Researcher: The target is an ABC transporter domain-containing protein from Spirochaetaceae.

Target sequence: MMPGKTIINIENLSVQRQGRVVLENISLSLKCGDTALLTGPNGCGKTTLLRSIAGFLPASEGRITLFGKFNSSREWKKQCHLLAYVPQEELISPFPVSVEEMAAMGTAGLKMSRAERQKRTEQALKDTGCWEMRQRSYFSLSGGEKRRVALARCLGQKAHLLLLDEPLSYLDTKARKSFIAVLEDIRKQYNITILMVTHTENELEEGSWSRFHFKDGLIEHTQGVRL

Starting minibinder sequence: MKAEKFKKLLKKLLKKDDKISKKKKKKVLKLAKKKLKNLKEPSFNEVMFVIYAIAYKVGPDDDDDDKEQAQPLYSILYKLLRYYV

The two are predicted to dock like this:
Amino acid sequence: MMPGKTIINIENLSVQRQGRVVLENISLSLKCGDTALLTGPNGCGKTTLLRSIAGFLPASEGRITLFGKFNSSREWKKQCHLLAYVPQEELISPFPVSVEEMAAMGTAGLKMSRAERQKRTEQALKDTGCWEMRQRSYFSLSGGEKRRVALARCLGQKAHLLLLDEPLSYLDTKARKSFIAVLEDIRKQYNITILMVTHTENELEEGSWSRFHFKDGLIEHTQGVRL
Amino acid sequence: MKAEKFKKLLKKLLKKDDKISKKKKKKVLKLAKKKLKNLKEPSFNEVMFVIYAIAYKVGPDDDDDDKEQAQPLYSILYKLLRYYV
């Protein structure tokens, strides 16, 4: 991805759910490699924003451009693997899955050889500190370990935009710091753009992430480092 | 949202597609039935797992095609998530 290029561009986005305005006149842009933290109280629209960016919820007004393409366009659908959405709640699989299998499923978004899938899966597991647990059952892992495997899945996808929905919730301090360290390492190594929504903001170094805050259905840019 | 709706919508989307072979479409529908048989009302997160699992199992393994584009099956399956939000 090219430095300085806008990856997310949101222009006057409004979203309604069941006739109720949830997001109103939201504008936000992030450049390649940017990291942004969006805070706000539970129920303020953070998850709605992420799902709108991902293309799961239609805008009632405004538009969203991802990697230079409208997120509703056929052109975007050809590159939708570039975006990885990590939902708030852990997934319950209807079937057994190992850590290695969970990470490997990320490679499904692209056409790649079996050898390339294996190589990419192994590297993703190593990059996220999950290599030694690769044969364990995914559902035997702690919450912190599961979150790192989710990052491995995103790397297997060759994602360049991560949308992380409350990834630090219900983690103790050690698990939060470990997750953030891994996240920062992969961001720098792969020049990944990250938008994280959370109500827990004190886990990040001051000045390392652009900060936005939900207030009354609007987003305010409160602090930030443009990378 | 019901698992039967997932299978019905998937069949409809595959029928409109002209890039996926008929043999592959049959395999996808068979896998969707198998992966969902014990899920009457799958959650968004369960559907995400099923989508990844299907795309992984059916997707090309040894392929020289353009590796910078999403595989067509993944794009179709990904679209189904909008019905489970």

Modeller: All the structures and binding effects discussed here come from prediction rather than measurement.

Researcher: How would binding shift if the binder took on F44H?

Modeller: It is predicted to weaken greatly, so we keep the starting sequence as the working design. F44, in the binder's third helix, rests against target F56 and Y85. With histidine there, no reliable bound arrangement emerges. I infer that this aromatic patch needs a hydrophobic partner, and that a smaller, more polar ring serves it poorly.

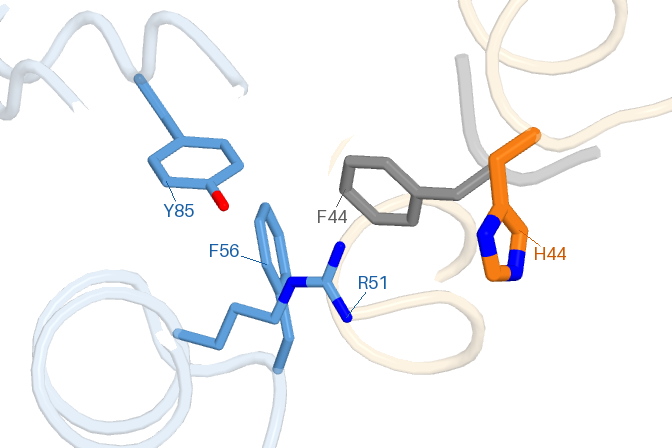
F44H laid onto the earlier design's pose beside target R51, F56 and Y85, with the old side chain gray, the new one orange and target residues blue. These views use one predicted model apiece and draw its polar contacts as dashes; a bond that most other predictions lack is treated as absent in the text.

Researcher: Would you call Y78M, in the binder's fourth helix, beneficial, detrimental or neutral?

Modeller: Beneficial in the prediction, and it becomes the working design. Both side chains lie against target F56, but flexible, nonpolar methionine may fit that ring more easily. Contacts also change elsewhere: binder K67 gains target M112 and S113, and binder E68 reaches target K111, while others go, including binder Y52's hydrogen bond to target Q157. The benefit may therefore not be purely local.

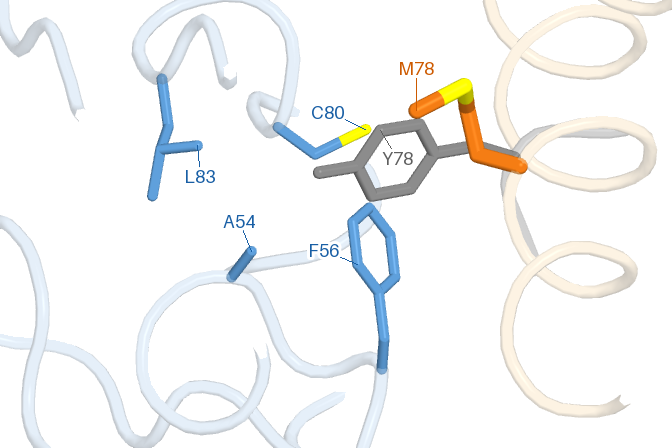
Y78M with target A54, F56, C80 and L83.

Researcher: If F49L were the only difference from the working design, would binding remain the same?

Modeller: Yes, it is expected to stay about the same, and we keep F49. This third-helix phenylalanine touches target L91 and F95, whereas leucine touches S93, F95 and M102. The largely hydrophobic surface seems to accept either.

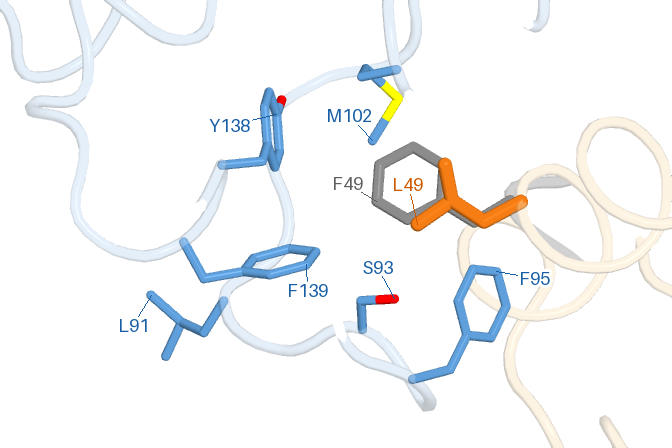
F49L with target L91, S93, F95 and M102.

Researcher: Does Q71Y make this a better binder?

Modeller: No, a worse one by prediction, so Q71 stays. From the fourth helix, the glutamine hydrogen-bonds to the backbone of target K77 and K78 and lies along K78. Tyrosine only grazes target G109, and the contacts from binder K67 and E68 disappear, although binder P60 regains target K111. The rigid ring probably cannot settle where glutamine does.

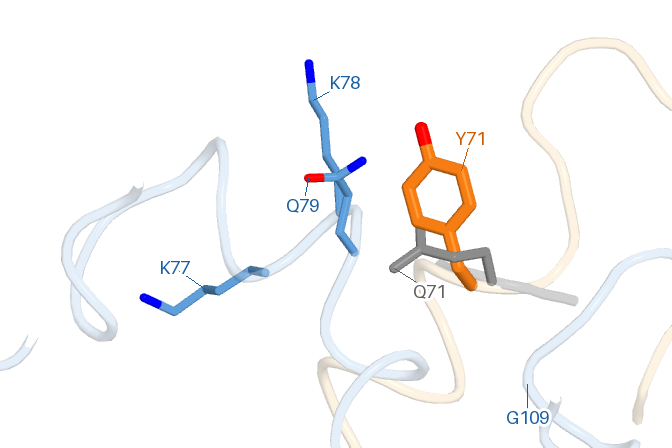
Q71Y with target K77, K78, Q79 and G109.

Researcher: Does a design combining M48E, Q71N and R82L represent an improvement?

Modeller: No, a large predicted regression with no dependable pose, and none of them is kept. Binder M48, in the third helix, sits on target Y85 and P87, where a charged glutamate could be costly to bury. Asparagine shortens binder Q71's reach toward the target backbone, and leucine replaces the fourth-helix R82 that lies on target F56. The loss cannot be assigned to any one replacement.

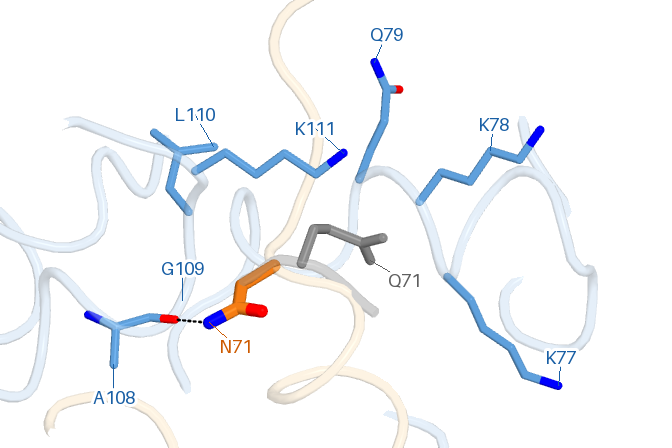
Q71N with target K77, K78, Q79 and G109.

Researcher: Is Q71M a favourable change?

Modeller: It is predicted to be neutral, and the working design stands. Methionine gives up glutamine's backbone hydrogen bonds but still lies along target K78 and adds H81, while binder Y52 recovers its hydrogen bond to target Q157. Taken with the tyrosine result, this suggests that a slender, flexible chain able to reach K78 matters more than those particular bonds.

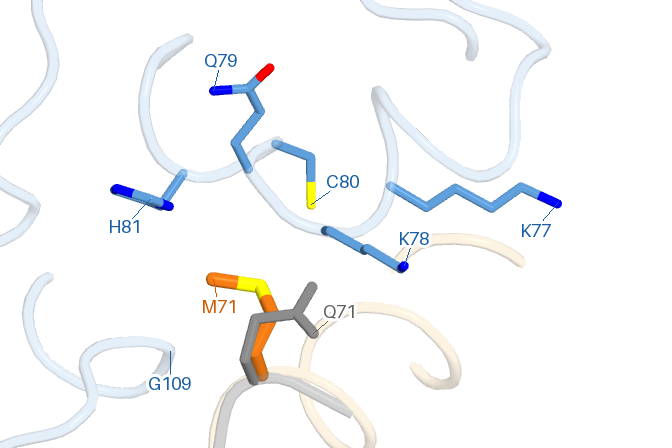
Q71M with target K77, K78, H81 and G109.

Researcher: What happens to binding with Y52V, Y56S and K67R together?

Modeller: It would likely weaken sharply, so we leave all three behind. The complex cannot be placed with confidence. In the third helix, binder Y52 covers target M105 and hydrogen-bonds to R153, and binder Y56 covers target A104 and M105. Valine and serine would leave much of that surface bare. This is a plausible cause, but the milder K67R, beside target M112 and S113, cannot be ruled out.

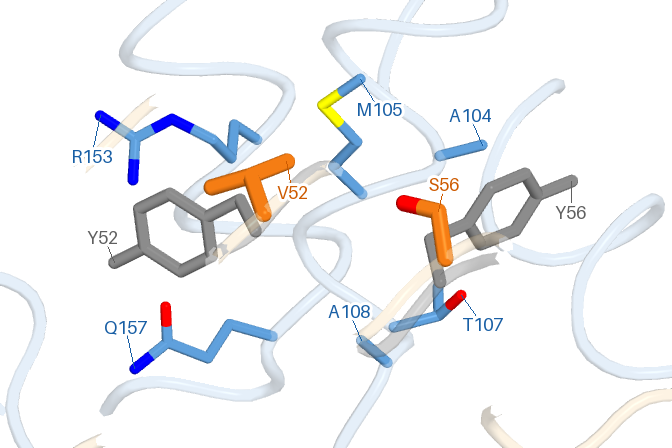
Y52V and Y56S laid onto the earlier design's pose, with target A104, M105, R153 and Q157.

Researcher: Which label fits F44V, G59Y and L81Y combined: beneficial, detrimental or neutral?

Modeller: Strongly detrimental as modelled, with no trustworthy pose, and the working design is unchanged. Valine removes the ring that binder F44 lays against target R51, F56 and Y85. Tyrosine adds bulk at binder L81, a fourth-helix contact with target F56, and at G59, a loop residue with no lasting target contact. F44H makes position 44 a suspect, but this design does not separate the effects.

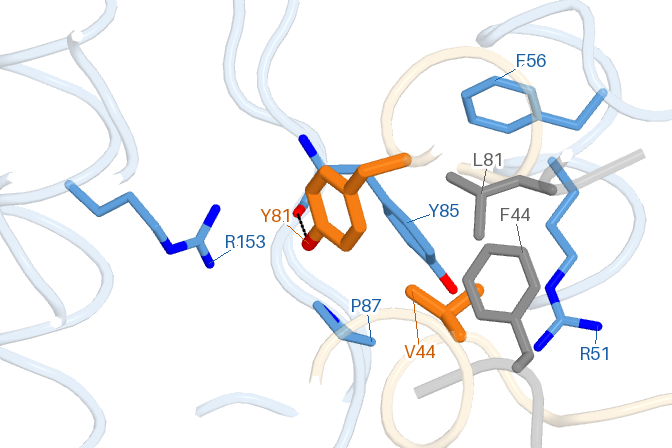
F44V and L81Y with target R51, F56, Y85 and P87.

Researcher: With Y74F as the only difference, would binding stay the same?

Modeller: No, it is predicted to increase, and F74 joins the working design. This fourth-helix ring keeps its contacts with target C80 and G109 and adds H81. Elsewhere, binder Y52 gains target G106 and a hydrogen bond to Q157, and binder S75 bonds to the backbone of target K77. The tyrosine hydroxyl had no evident partner on the target, so removing it may let the ring sit closer.

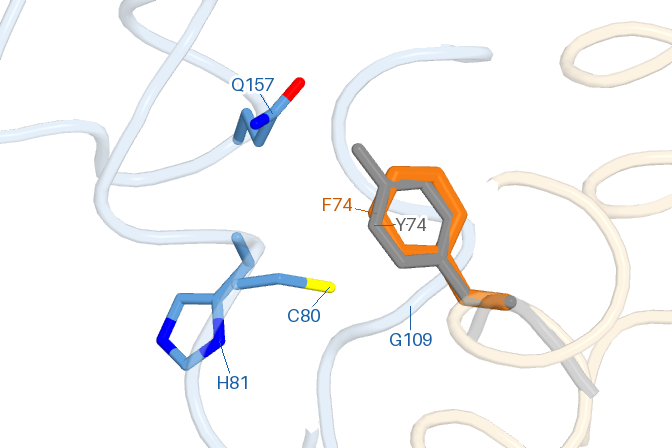
Y74F with target C80, H81, G109 and Q157.

Researcher: Does E68D make the binder any better?

Modeller: No, its computed binding is much the same, and we keep E68. This fourth-helix glutamate both lies against target K111 and forms a salt bridge with it. The shorter aspartate keeps only the bridge, which suggests the extra side-chain length adds little.

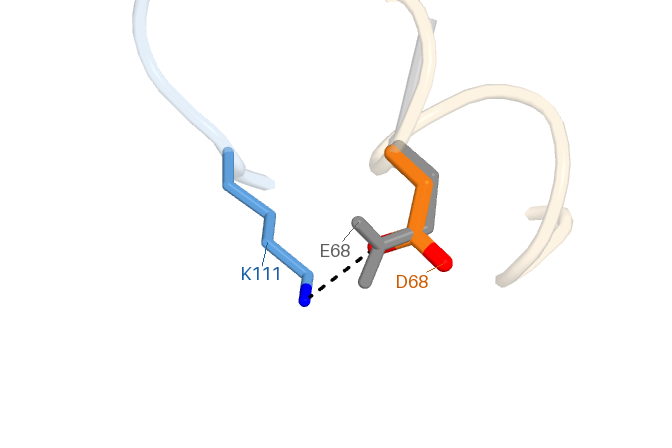
E68D with target K111.

Researcher: Is D61N an improvement?

Modeller: Predicted binding is neither better nor worse, so D61 remains. In the loop between the binder's third and fourth helices, aspartate only brushes target R114. Asparagine hydrogen-bonds to it, but water probably competes for such a bond and leaves little net gain.

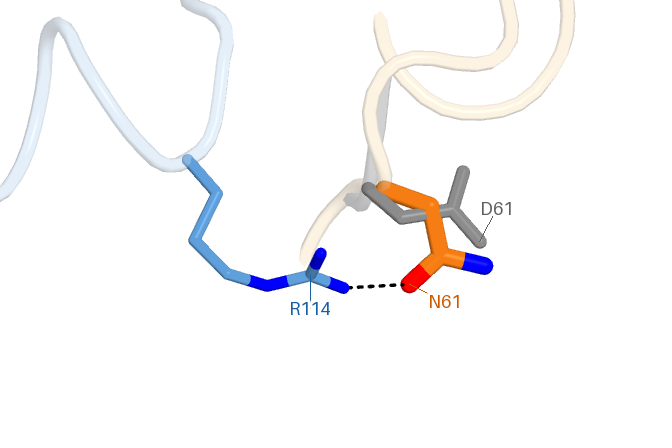
D61N with target R114.

Researcher: Are N45A, K79E and V85N favourable as a set?

Modeller: Yes, the prediction is favourable, and all three enter the working design. In the third helix, alanine keeps N45's contact with target P87 and adds E89. In the fourth, K79E turns a pairing of like charges with target K77 into a salt bridge. At the binder's C-terminus, asparagine gives up valine's packing on target R51 and F56 but hydrogen-bonds to the F56 backbone, keeping the contacts with R17 and L57. Binder F49 loses target S93. The charge reversal is an appealing explanation, but no replacement here is assessed alone.

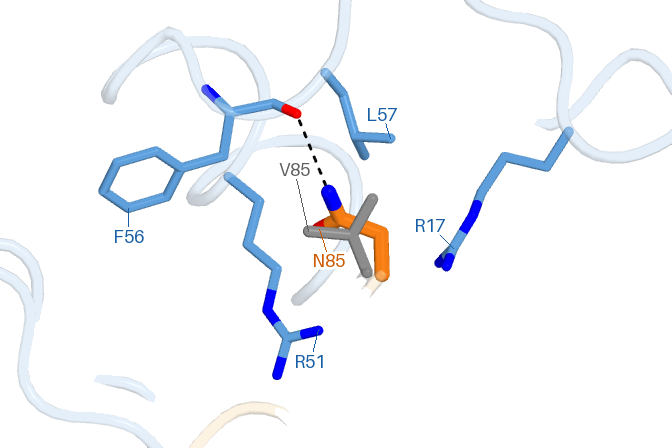
V85N with target R17, R51, F56 and L57.

Researcher: How would binding respond to P60A?

Modeller: It would probably not shift, and we keep proline. This binder loop residue rests on target R117, while alanine just skims R114 and R117. Binder K67 gains target K111, and a salt bridge that binder D61 makes to target R114 in the working design is lost. These loop contacts appear to contribute little.

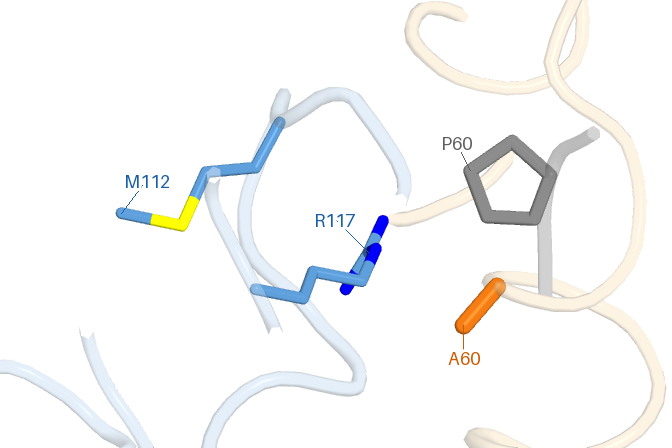
P60A with target M112 and R117.

Researcher: Is S43N beneficial, detrimental or neutral?

Modeller: Neutral by prediction, so S43 stays. The serine, just before the binder's third helix, has no consistent target contact. Asparagine reaches target E89, and binder R82 is no longer near the like charge of target K77, but neither change brings a clear benefit.

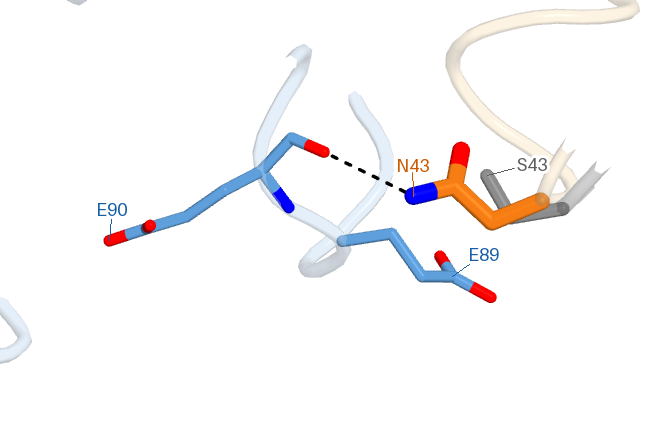
S43N with target E89 and E90.

Researcher: Would binding hold steady with L81N alone?

Modeller: No, it is expected to decrease, and we retain leucine. Asparagine still touches target F56, but the binder shifts. Binder E68 and A70 gain hydrogen bonds around target K78, Q79 and H81, while binder A45 loses target P87, A53 loses target F95, and D61 loses its bridge to target R114. A polar amide is probably a poor substitute for leucine against the F56 ring.

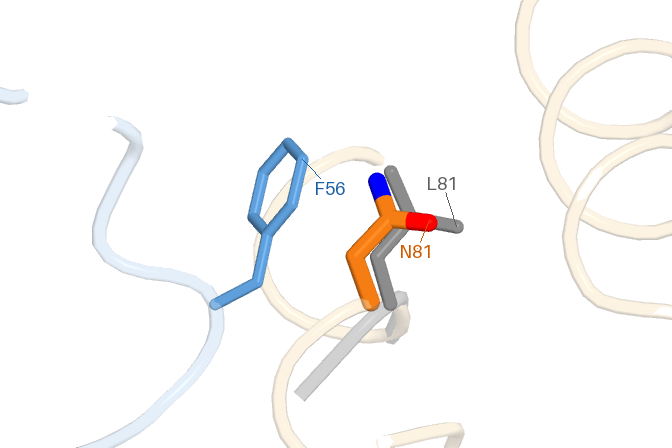
L81N with target F56.

Researcher: Does F49H give a better binder?

Modeller: No, it is modelled as about equal, and F49 stays. Histidine keeps target L91, F95, M102 and M105 but lets go of P94 and V97, and binder A45 loses target P87. With leucine also tolerated, this site seems to accept varied side chains of reasonable bulk, whereas histidine at binder position 44 is very costly.

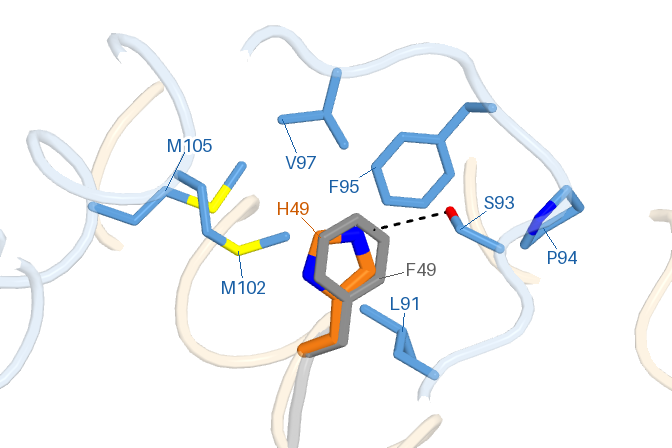
F49H with target L91, P94, F95, V97, M102 and M105.

Researcher: Does R82Q improve binding?

Modeller: It is predicted to be no better and no worse, so we keep R82. Glutamine preserves the contact with target F56 and removes a positive charge near target K77. Binder F49 regains target S93, and binder D61 loses its salt bridge. Any repulsion from K77 is presumably weak, or its relief is offset.

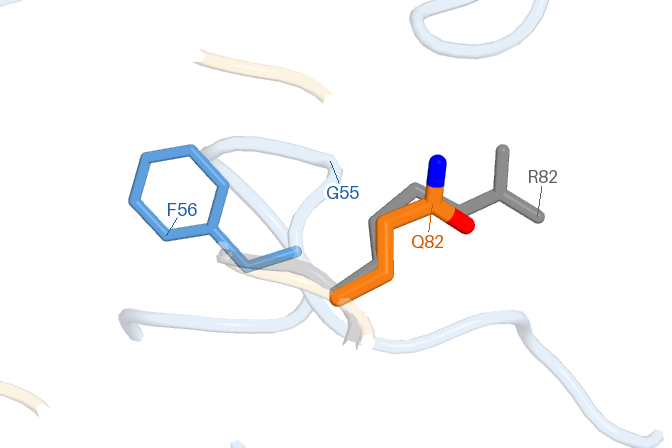
R82Q with target G55 and F56.

Researcher: Is the combination of K34E, S43N and P60A favourable?

Modeller: It is neutral in the prediction and is not carried forward. Position 34, in the binder's second helix, makes no sustained target contact with either charge. As before, binder N43 reaches target E89, A60 has only slight contact with target R114 and R117, and D61's bridge goes. Binder K19 also comes near the like charge of target R74. Replacements that were neutral separately show no benefit in this combination.

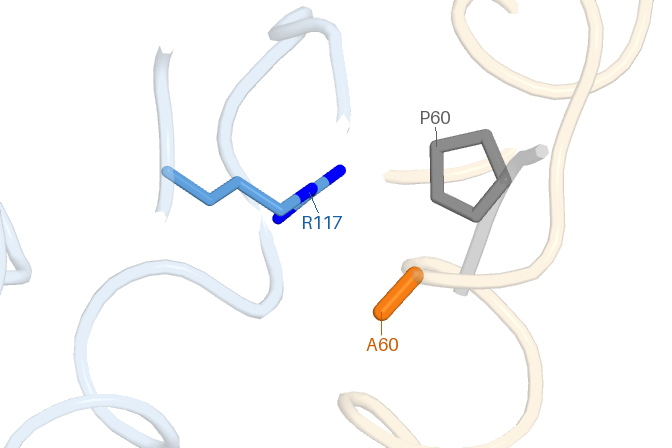
P60A with target R117, with the old binder laid onto the new pose.

Researcher: Which design is best overall?

Modeller: The one carrying N45A, Y74F, Y78M, K79E and V85N. It is predicted to bind far better than the start, with a confidently modelled interface.

Final sequence: MKAEKFKKLLKKLLKKDDKISKKKKKKVLKLAKKKLKNLKEPSFAEVMFVIYAIAYKVGPDDDDDDKEQAQPLFSILMELLRYYN

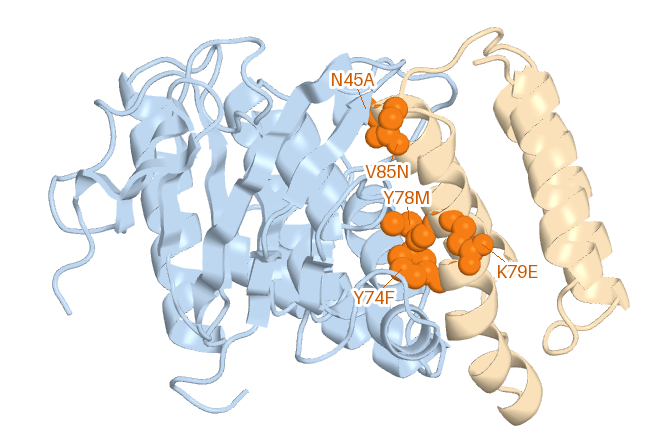
The whole final complex, with the target pale blue, the binder pale orange and the side chains that differ from the start as orange spheres.

Researcher: What does this target want from a binder?

Modeller: The predictions favour nonpolar side chains from the binder's third and fourth helices around target F56: phenylalanine at 44, methionine at 78 and leucine at 81. They also prefer phenylalanine to tyrosine at binder 74, against target C80, H81 and G109.

Binder M48 on target P87, and Y52 and Y56 over target M105, look worth preserving, though they were changed only in combinations. Likewise, binder A45, N85 and E79, the last opposite target K77, are favoured only as a group.

Binder position 71 suits a long, flexible glutamine or methionine, and 49 accepts phenylalanine, leucine or histidine. The modest replacements at 43, 60, 61, 68 and 82 make little predicted difference. The predictions argue against histidine at 44, asparagine at 81 and tyrosine at 71, and against counting on an extra polar contact in a loop to strengthen binding.